Engineer: One glutamate stands out on this target, the Fes1 domain-containing nucleotide exchange factor from Pentapetalae: five side chains of our 84-residue minibinder meet it. Here are the two starting chains.

Target (possibly one domain of the full protein): MSQDKPNWEGLLKWSLSHSDGTQSQRQLSEEDRRWFMEAMQAQTIDVIKRMKEITQVMKTPEEVLESQGVSPAEIEDMLDELQEHVESIDMANDLHSIGGLVPLLGYLKNKHPNIRAKAADVVSTIVQNNPRSQQSVMEASGLEPLLTNLASDPDMDVRTQSLGAISSLIRHNKPGIAAFRLANGYAALRDALSSENVRFQR

Starting binder: MTRKEYMKELRRRFNEIAAMGDADEMLRDLKAYEKILESFLKEGKIPKRFFDFRLKKILFLRYWLLLNGDGDPEEIRAFASKFR

Predicted complex (target, then binder):
């Protein structure tokens, strides 16, 4: 059967070979545009399919995943992959459309600290310079678990990633800043920074 | 530095390129960025999955800039932001 390989060699060869500025350049540009649009469409379909698969895993109860042999490390790898997809603003918005945002926010309360930290890092990516996704996270009550984790999570990486996600969530976002203040977020931030700066003195 | 810190730096630099708005400068800097990405992969500073995904972003952005790069800087930045 055919291998499921991306056509990146073809795209690369095309991009490297197009330095000829002649009459054929106009004809190649039209054929090249069609080829490029088809390649982009195929890539977009593949990414959306993967995000749907990841979403189904995130929706699956942990007991079921454990019975199927899915380890926490495999979930972390899956979240690393998701993060690369949602660097794209369009893909970040599509994650919510396919129902993936709410279960991702649920991972902020996962019993495994590495999963909580990675989930916060993914949320930070999703909301960075993305007003639509900032609003979606706020509407899904995503700020509260981030603040809880910043203030009181025993794992330092979870606190660090939660701070990053909160910063990205409220940056250039007046409704987010207002909600942060209402939730006493500046006090939670001050407490978290103080615990990181405590020094042992004899 | 950790692999995580190298990846964050590479994302930051890509976002700087994506914000330029001038296709010729972006193409030049994407070429330099690709070489850094290859070097970091060879030195074990980033995982293969990250390299492959970033290479795809570079190729699609470079291709688009070659086809549409004499456009308005705002349109260039808007498209490039899809690949941050």
């Amino acid at each position: 059967m055919s291998q499921d390989k991306p056509n990146w060699e073809g795209l690369l060869k095309w991009s490297l070979s197009h330095s000829d500025g002649t009459q054929s350049q106009r004809q190649l540009s039209e054929e090249d545009r069609r080829w490029f649009m088809e390649a982009m469409q195929a890539q977009t379909i593949d990414v959306i399919k993967r995000m749907k698969e990841i979403t189904q895993v995130m929706k699956t109860p942990e007991e079921v995943l454990e019975s199927q042999g899915v380890s926490p490390a495999e979930i972390e790898d899956m979240l690393d992959e998701l993060q690369e997809h949602v660097e794209s603003i369009d893909m970040a918005n599509d994650l919510h459309s396919i129902g993936g945002l709410v279960p991702l926010l649920g991972y902020l309360k996962n019993k495994h600290p590495n999963i909580r930290a990675k989930a916060a890092d993914v949320v930070s990516t999703i909301v960075q310079n993305n007003p639509r996704s900032q609003q979606s996270v706020m509407e899904a009550s995503g700020l509260e678990p981030l603040l809880t984790n910043l203030a009181s999570d025993p794992d330092m990486d979870v606190r660090t990633q939660s701070l990053g996600a909160i910063s990205s969530l409220i940056r250039h976002n007046k409704p987010g800043i207002a909600a942060f203040r209402l939730a006493n977020g500046y006090a939670a931030l001050r407490d978290a920074l103080s615990s990181e700066n405590v020094r042992f003195q004899r | 530095m950790t692999r995580k810190e190298y990846m964050k730096e590479l994302r930051r630099r890509f976002n700087e390129i994506a914000a330029m708005g001038d296709a010729d400068e972006m193409l030049r800097d994407l070429k330099a960025y690709e070489k850094i990405l290859e070097s970091f992969l060879k030195e074990g500073k980033i995982p293969k999955r990250f390299f492959d995904f970033r290479l795809k972003k570079i190729l699609f952005l470079r291709y688009w800039l070659l086809l549409n790069g004499d456009g308005d800087p705002e349109e260039i930045r808007a498209f490039a932001s899809k690949f941050r």

What does the binder do there?

Analyst: That residue is target Glu84. Binder Arg11 and Arg54 form salt bridges with it, Lys57 hydrogen-bonds to its backbone, and Phe50 and Phe53 lie against it. Farther along binder helix 3, Leu59, Phe60 and Tyr63 cover a greasy patch that includes target Trp8, Leu11, Trp35 and Phe36. Structures and outcomes here are all computed: a prediction model's view of the interface ranks each change, and no lab has tested any of them.

Engineer: The first round is serine 81 to asparagine, on binder helix 4. Ser81 only grazes target Ile89. Does a larger polar side chain matter?

Analyst: It is predicted to be neutral, so the baseline stays as it is. Asn81 makes only slight contact with target Ser88 and Ile89. With so little touching before or after, a flat result is unsurprising.

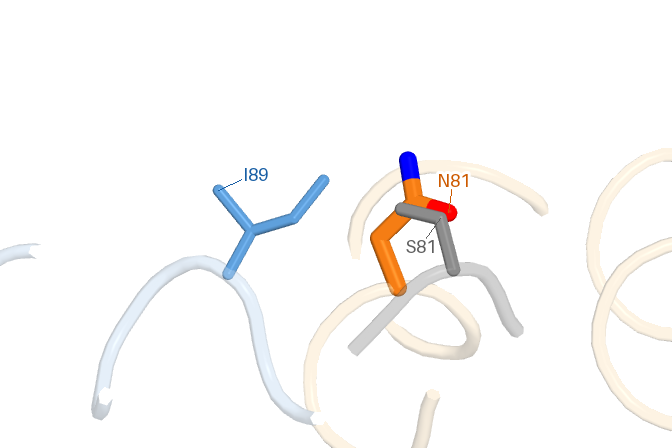
Serine 81 to asparagine, old side chain in gray and new one in orange, with target Ile89 in blue. Here and below, any dashes link polar atoms that lie close in one sampled model; the text counts only contacts that most of the models share.

Engineer: Next is leucine 59 to phenylalanine, in the middle of helix 3. Leu59 rests on target Leu11. Is there room for a ring?

Analyst: The substitution is predicted to be beneficial and becomes the baseline. Phe59 reaches target Trp8, Leu11 and Trp35. The likely reason is size: a broad aromatic side chain covers more of a greasy, tryptophan-rich patch.

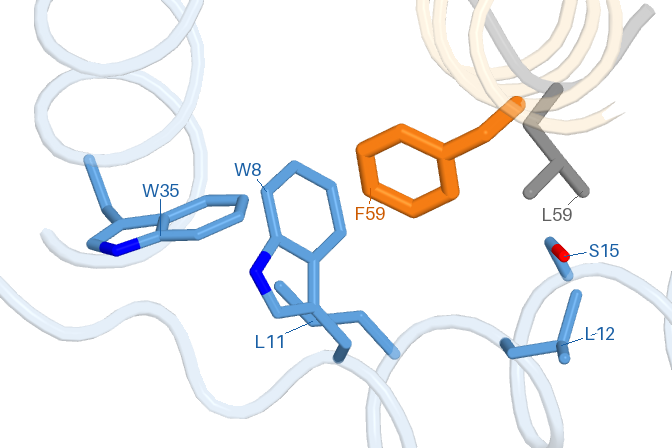
Leucine 59 to phenylalanine, with target Trp8, Leu11, Leu12, Ser15 and Trp35.

Engineer: Now two together: phenylalanine 53 to methionine, and serine 81 to asparagine again. Phe53, on helix 3, lies against target Glu81, Glu84 and His85, while Ser81 lightly touches target Glu87 and Ile89.

Analyst: The pair scores above the baseline and is carried forward. Met53 keeps all three of its neighbors, and Asn81 has no lasting contact. Asparagine was neutral alone in the earlier background, which points toward methionine, but methionine is never tried alone. The contacts don't settle why the pair helps.

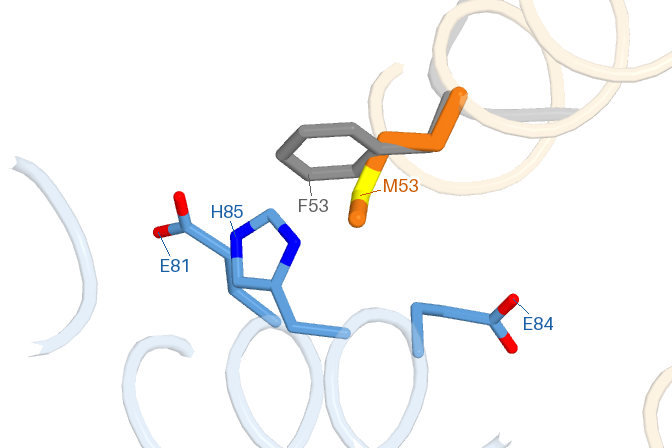
Phenylalanine 53 to methionine, with target Glu81, Glu84 and His85.

Engineer: Back to position 59, with phenylalanine 59 to alanine. In this baseline, Phe59 sits against target Trp35. How much does the ring matter?

Analyst: Losing it is predicted to be damaging, and Phe59 stays. Ala59 touches only target Leu11. Alanine is probably too small to fill the space the ring occupies.

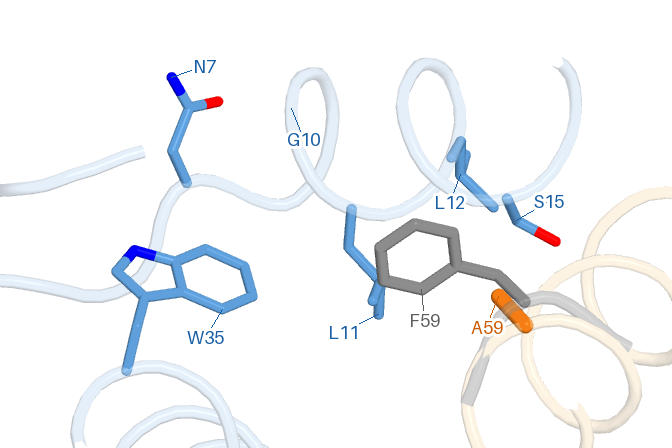
Phenylalanine 59 to alanine, with target Asn7, Gly10, Leu11, Leu12, Ser15 and Trp35.

Engineer: Phenylalanine 50 to arginine comes next, near the start of helix 3. Phe50 lies against target Glu84, in very acidic surroundings. Would a positive charge do better?

Analyst: It scores below the baseline and is dropped, even though Arg50 forms salt bridges with target Asp80, Glu84 and Glu87. It also comes near target Lys118, which is positive too, and binder Arg11 loses its salt bridge with Glu84. Perhaps those costs outweigh the new charge pairs.

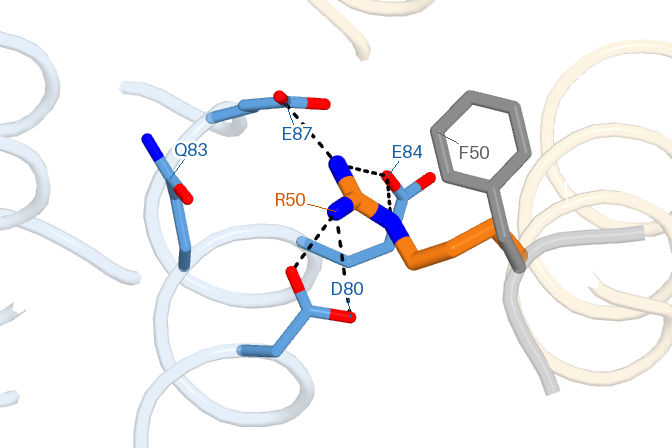
Phenylalanine 50 to arginine, with target Asp80, Gln83, Glu84 and Glu87.

Engineer: Asparagine 15 to arginine also adds a positive charge, this time on helix 1. Asn15 makes only slight contact with target Glu87.

Analyst: This one is predicted to be advantageous, and the baseline takes it on. Arg15 forms a salt bridge with target Glu87 and lies along target Gln128. A likely reason is that a long, positive side chain gives an acidic neighbor a partner that asparagine could not.

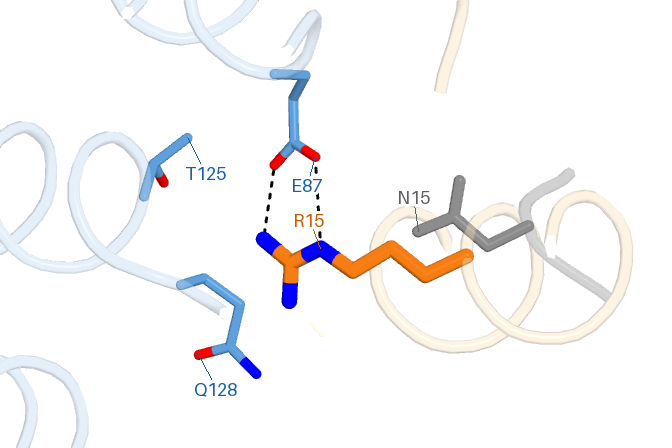
Asparagine 15 to arginine, with target Glu87, Thr125 and Gln128.

Engineer: Another pair, both on helix 3: arginine 49 to lysine and aspartate 52 to arginine. Arg49 forms a salt bridge with target Asp80 and rests on target Glu81. Asp52 has no lasting target contact.

Analyst: Together they are predicted to be deleterious, so neither is kept. Lys49 pairs with target Glu81, Arg52 still touches nothing steadily, and the binder shifts on the target. Arg15 loses its salt bridge with Glu87, which may contribute. This round can't say which substitution is responsible.

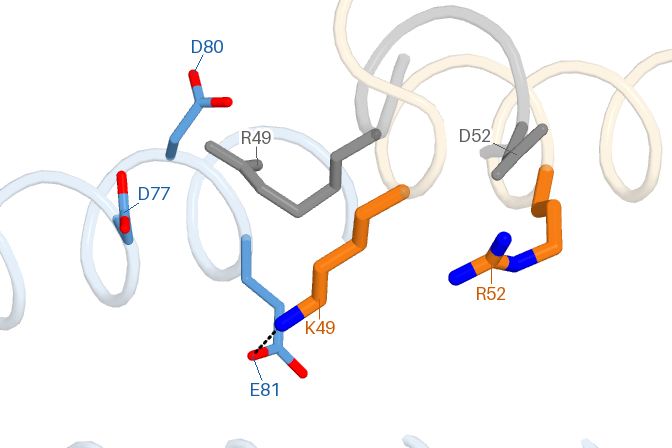
Arginine 49 to lysine and aspartate 52 to arginine, with target Asp77, Asp80 and Glu81.

Engineer: Arginine 11 to lysine looks conservative. On helix 1, Arg11 forms salt bridges with target Glu84 and Glu87 and lies against Gln83 and Glu87. The charge is unchanged, so is it safe?

Analyst: No, it falls far below the baseline and is rejected. The model no longer places the complex with confidence, so any contacts for Lys11 can't be trusted. Since the charge is the same, arginine's larger head group, able to engage several partners, may be what counts.

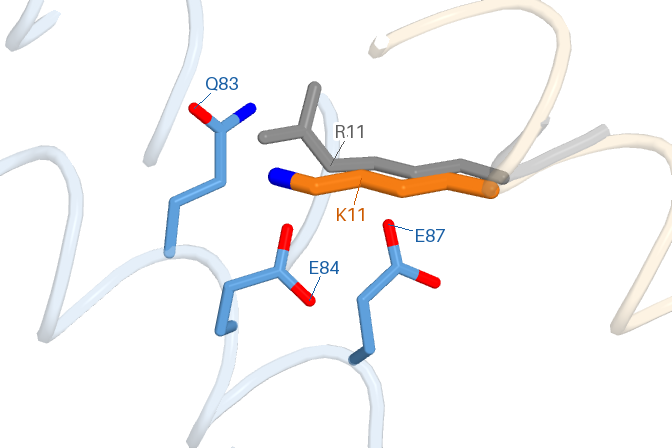
Arginine 11 to lysine, laid onto the earlier design's pose, with target Gln83, Glu84 and Glu87.

Engineer: Then aspartate 52 to arginine by itself. Asp52 still touches nothing steadily on the target.

Analyst: Alone, it is predicted to be strongly damaging, and Asp52 remains. Arg52 also finds no lasting contact, but the pose shifts: Arg15 loses its salt bridge with target Glu87, and Phe60 comes away from target Phe36 and Ala39. Direct contacts at position 52 don't explain it. Because the pair with Lys49 fell less far, that earlier result can't be blamed on lysine.

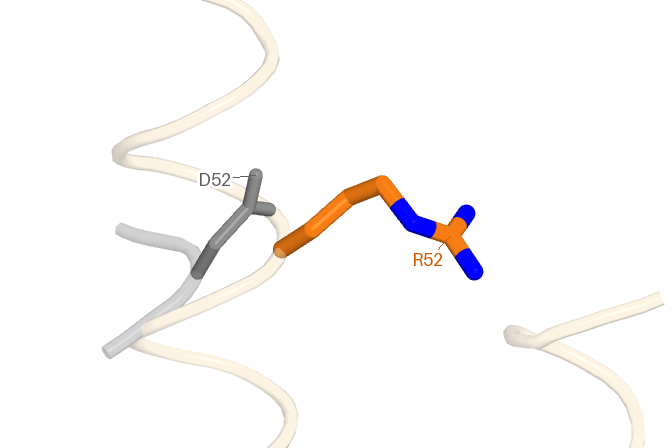
Aspartate 52 to arginine, with no target residue close enough to be drawn.

Engineer: Aspartate 52 to arginine returns, now with lysine 82 to phenylalanine on helix 4. Lys82's backbone hydrogen-bonds to target Ser88.

Analyst: This pair scores above the baseline, and both substitutions are carried forward. Phe82 keeps the backbone hydrogen bond and adds contact with target Asp90 and Met91. With Arg52 present in both rounds, the difference comes from phenylalanine, whose greasy bulk probably suits Met91 better than lysine's charge does. Arg52 earns no credit of its own.

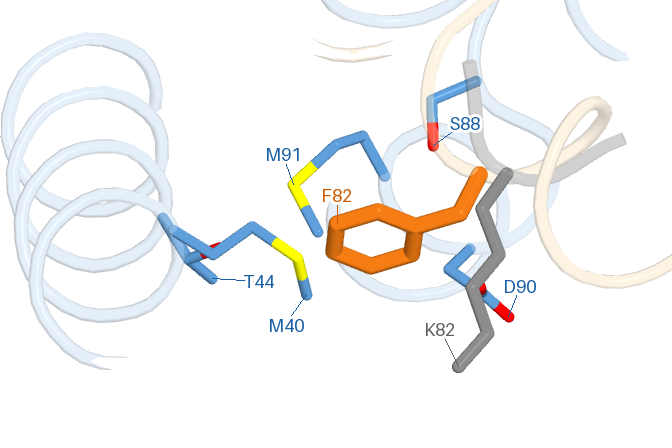
Lysine 82 to phenylalanine, with target Met40, Thr44, Ser88, Asp90 and Met91.

Engineer: Its neighbor follows: phenylalanine 83 to valine. Phe83 sits against target Met40. Does shrinking it cost anything?

Analyst: On the contrary, it is predicted to be beneficial, and Val83 joins the baseline. It still meets target Met40. The contact list is the same, so it doesn't explain the gain.

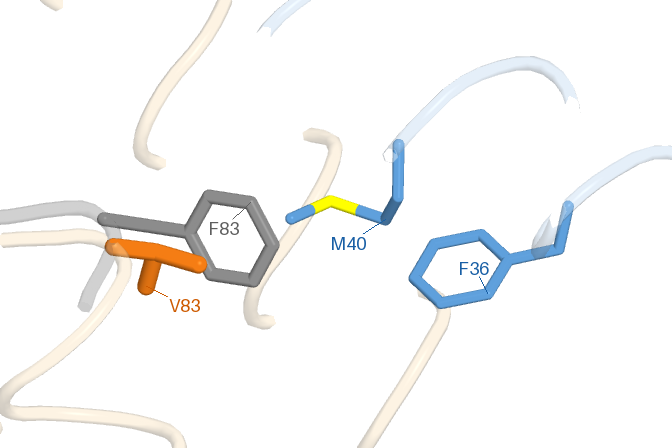
Phenylalanine 83 to valine, with target Phe36 and Met40.

Engineer: Two greasy residues change next: phenylalanine 59 to leucine and phenylalanine 79 to methionine. Phe59 now covers target Trp8, Leu11, Leu12 and Trp35. Phe79, on helix 4, meets target Phe36 and Met40.

Analyst: The pair is predicted to be highly deleterious, and the baseline holds. Leu59 keeps only target Leu12, and Met79 only Met40. Lost aromatic coverage is a plausible reason. Phenylalanine beat leucine at position 59 earlier, but methionine 79 is never tested alone, so its share is unknown.

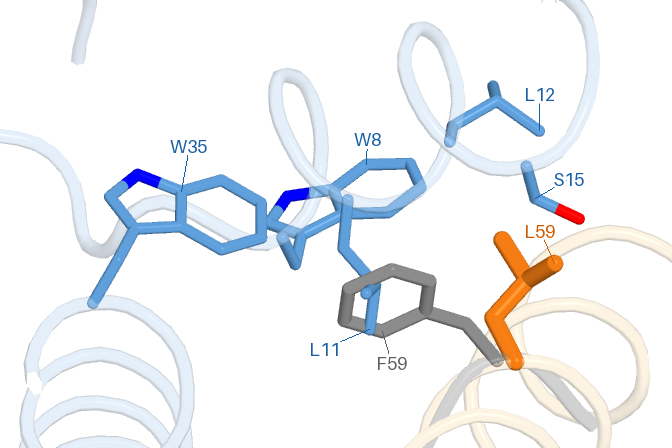
Phenylalanine 59 to leucine, with target Trp8, Leu11, Leu12, Ser15 and Trp35.

Engineer: Arginine 49 to phenylalanine, with phenylalanine 82 to methionine? Arg49 hydrogen-bonds to the backbone of target Asp77 and lies on Glu81. Phe82 touches target Met40 and Asp90, and its backbone bonds to Ser88.

Analyst: That combination lands far below the baseline and goes no further. Phe49 rests on target Asp80 without the hydrogen bond to Asp77. Met82 keeps its backbone bond and Asp90 but loses Met40. Swapping a charged side chain for a greasy one in acidic surroundings may hurt, though the two effects can't be separated.

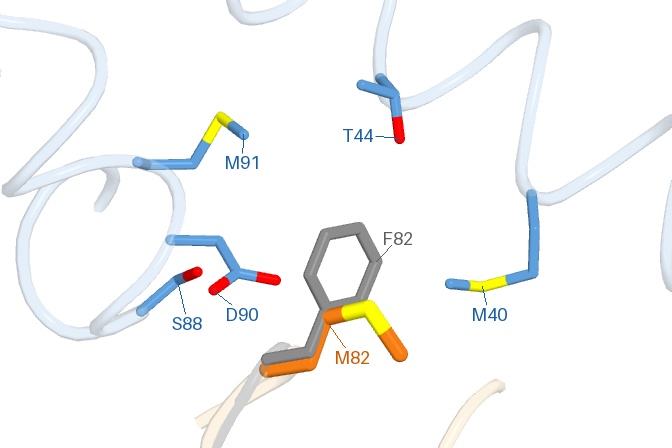
Phenylalanine 82 to methionine, with target Met40, Thr44, Ser88, Asp90 and Met91.

Engineer: Lysine 8 to arginine, paired with phenylalanine 59 to alanine. On helix 1, Lys8 has a salt bridge with target Asp121 and a hydrogen bond to Gln161. Phe59 still covers Trp8, Leu11, Leu12 and Trp35.

Analyst: The pair is predicted to be damaging and is set aside. Arg8 keeps both of Lys8's contacts, while Ala59 retains only target Leu11. Alanine also failed here alone, so the missing ring is the likelier cause, though arginine 8 is not tested separately.

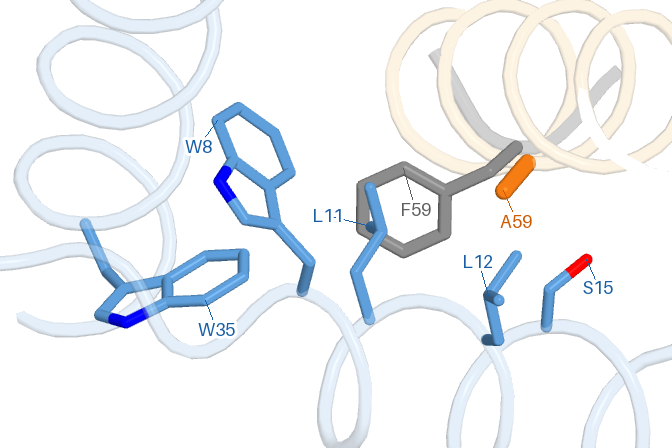
Phenylalanine 59 to alanine, with target Trp8, Leu11, Leu12, Ser15 and Trp35.

Engineer: And glutamate 38 to threonine, on helix 2, where Glu38 has no lasting target contact?

Analyst: It is predicted to be tolerated, with no real change, so the baseline keeps Glu38. Thr38 makes no steady contact either. Arg49 gains a salt bridge with target Asp77, without visible benefit.

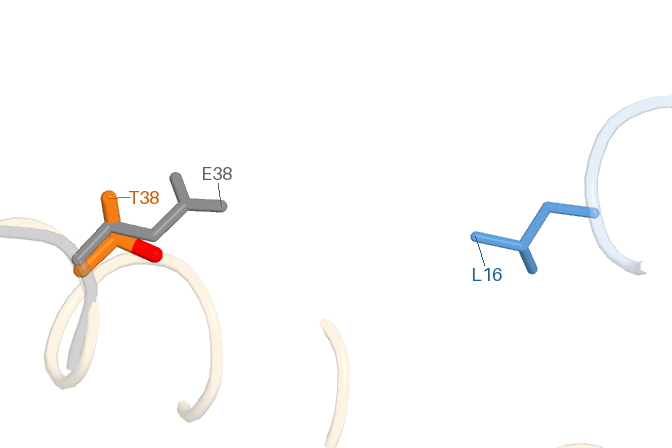
Glutamate 38 to threonine, with target Leu16.

Engineer: Which design stands as the overall best?

Analyst: The one that took on valine 83. It carries Arg15, Arg52, Met53, Phe59, Asn81, Phe82 and Val83, and is predicted to be far better than the start.

Best design: MTRKEYMKELRRRFREIAAMGDADEMLRDLKAYEKILESFLKEGKIPKRFFRMRLKKIFFLRYWLLLNGDGDPEEIRAFANFVR

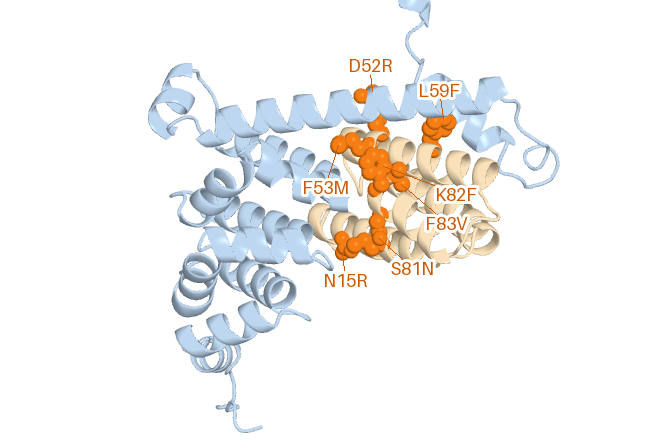
The whole final complex, target pale blue and binder pale orange, with side chains that differ from the start as orange spheres.

Engineer: So what does this target want from a binder?

Analyst: The predictions favor two kinds of surface. Facing target Glu84 and Glu87, they favor arginine at binder positions 11 and 15, and lysine is a poor stand-in at 11. More positive charge is not always better, since position 50 prefers phenylalanine to arginine. Arg49 is worth keeping, though its replacements were tried only in pairs.

Against the greasy patch around target Trp8, Leu11 and Trp35, position 59 wants a large aromatic: phenylalanine is favored over leucine, and alanine does poorly. Phenylalanine is also favored over lysine at 82, near target Met91, and valine over phenylalanine at 83, for reasons the contacts don't show. Methionine at 53 looks promising but arrived with asparagine 81.

Avoid shrinking residue 59, and don't assume a position without contacts is free to change. Position 38 tolerates threonine, but arginine 52 alone is costly, and it sits in the best design only alongside phenylalanine 82. Restoring aspartate there is an open question.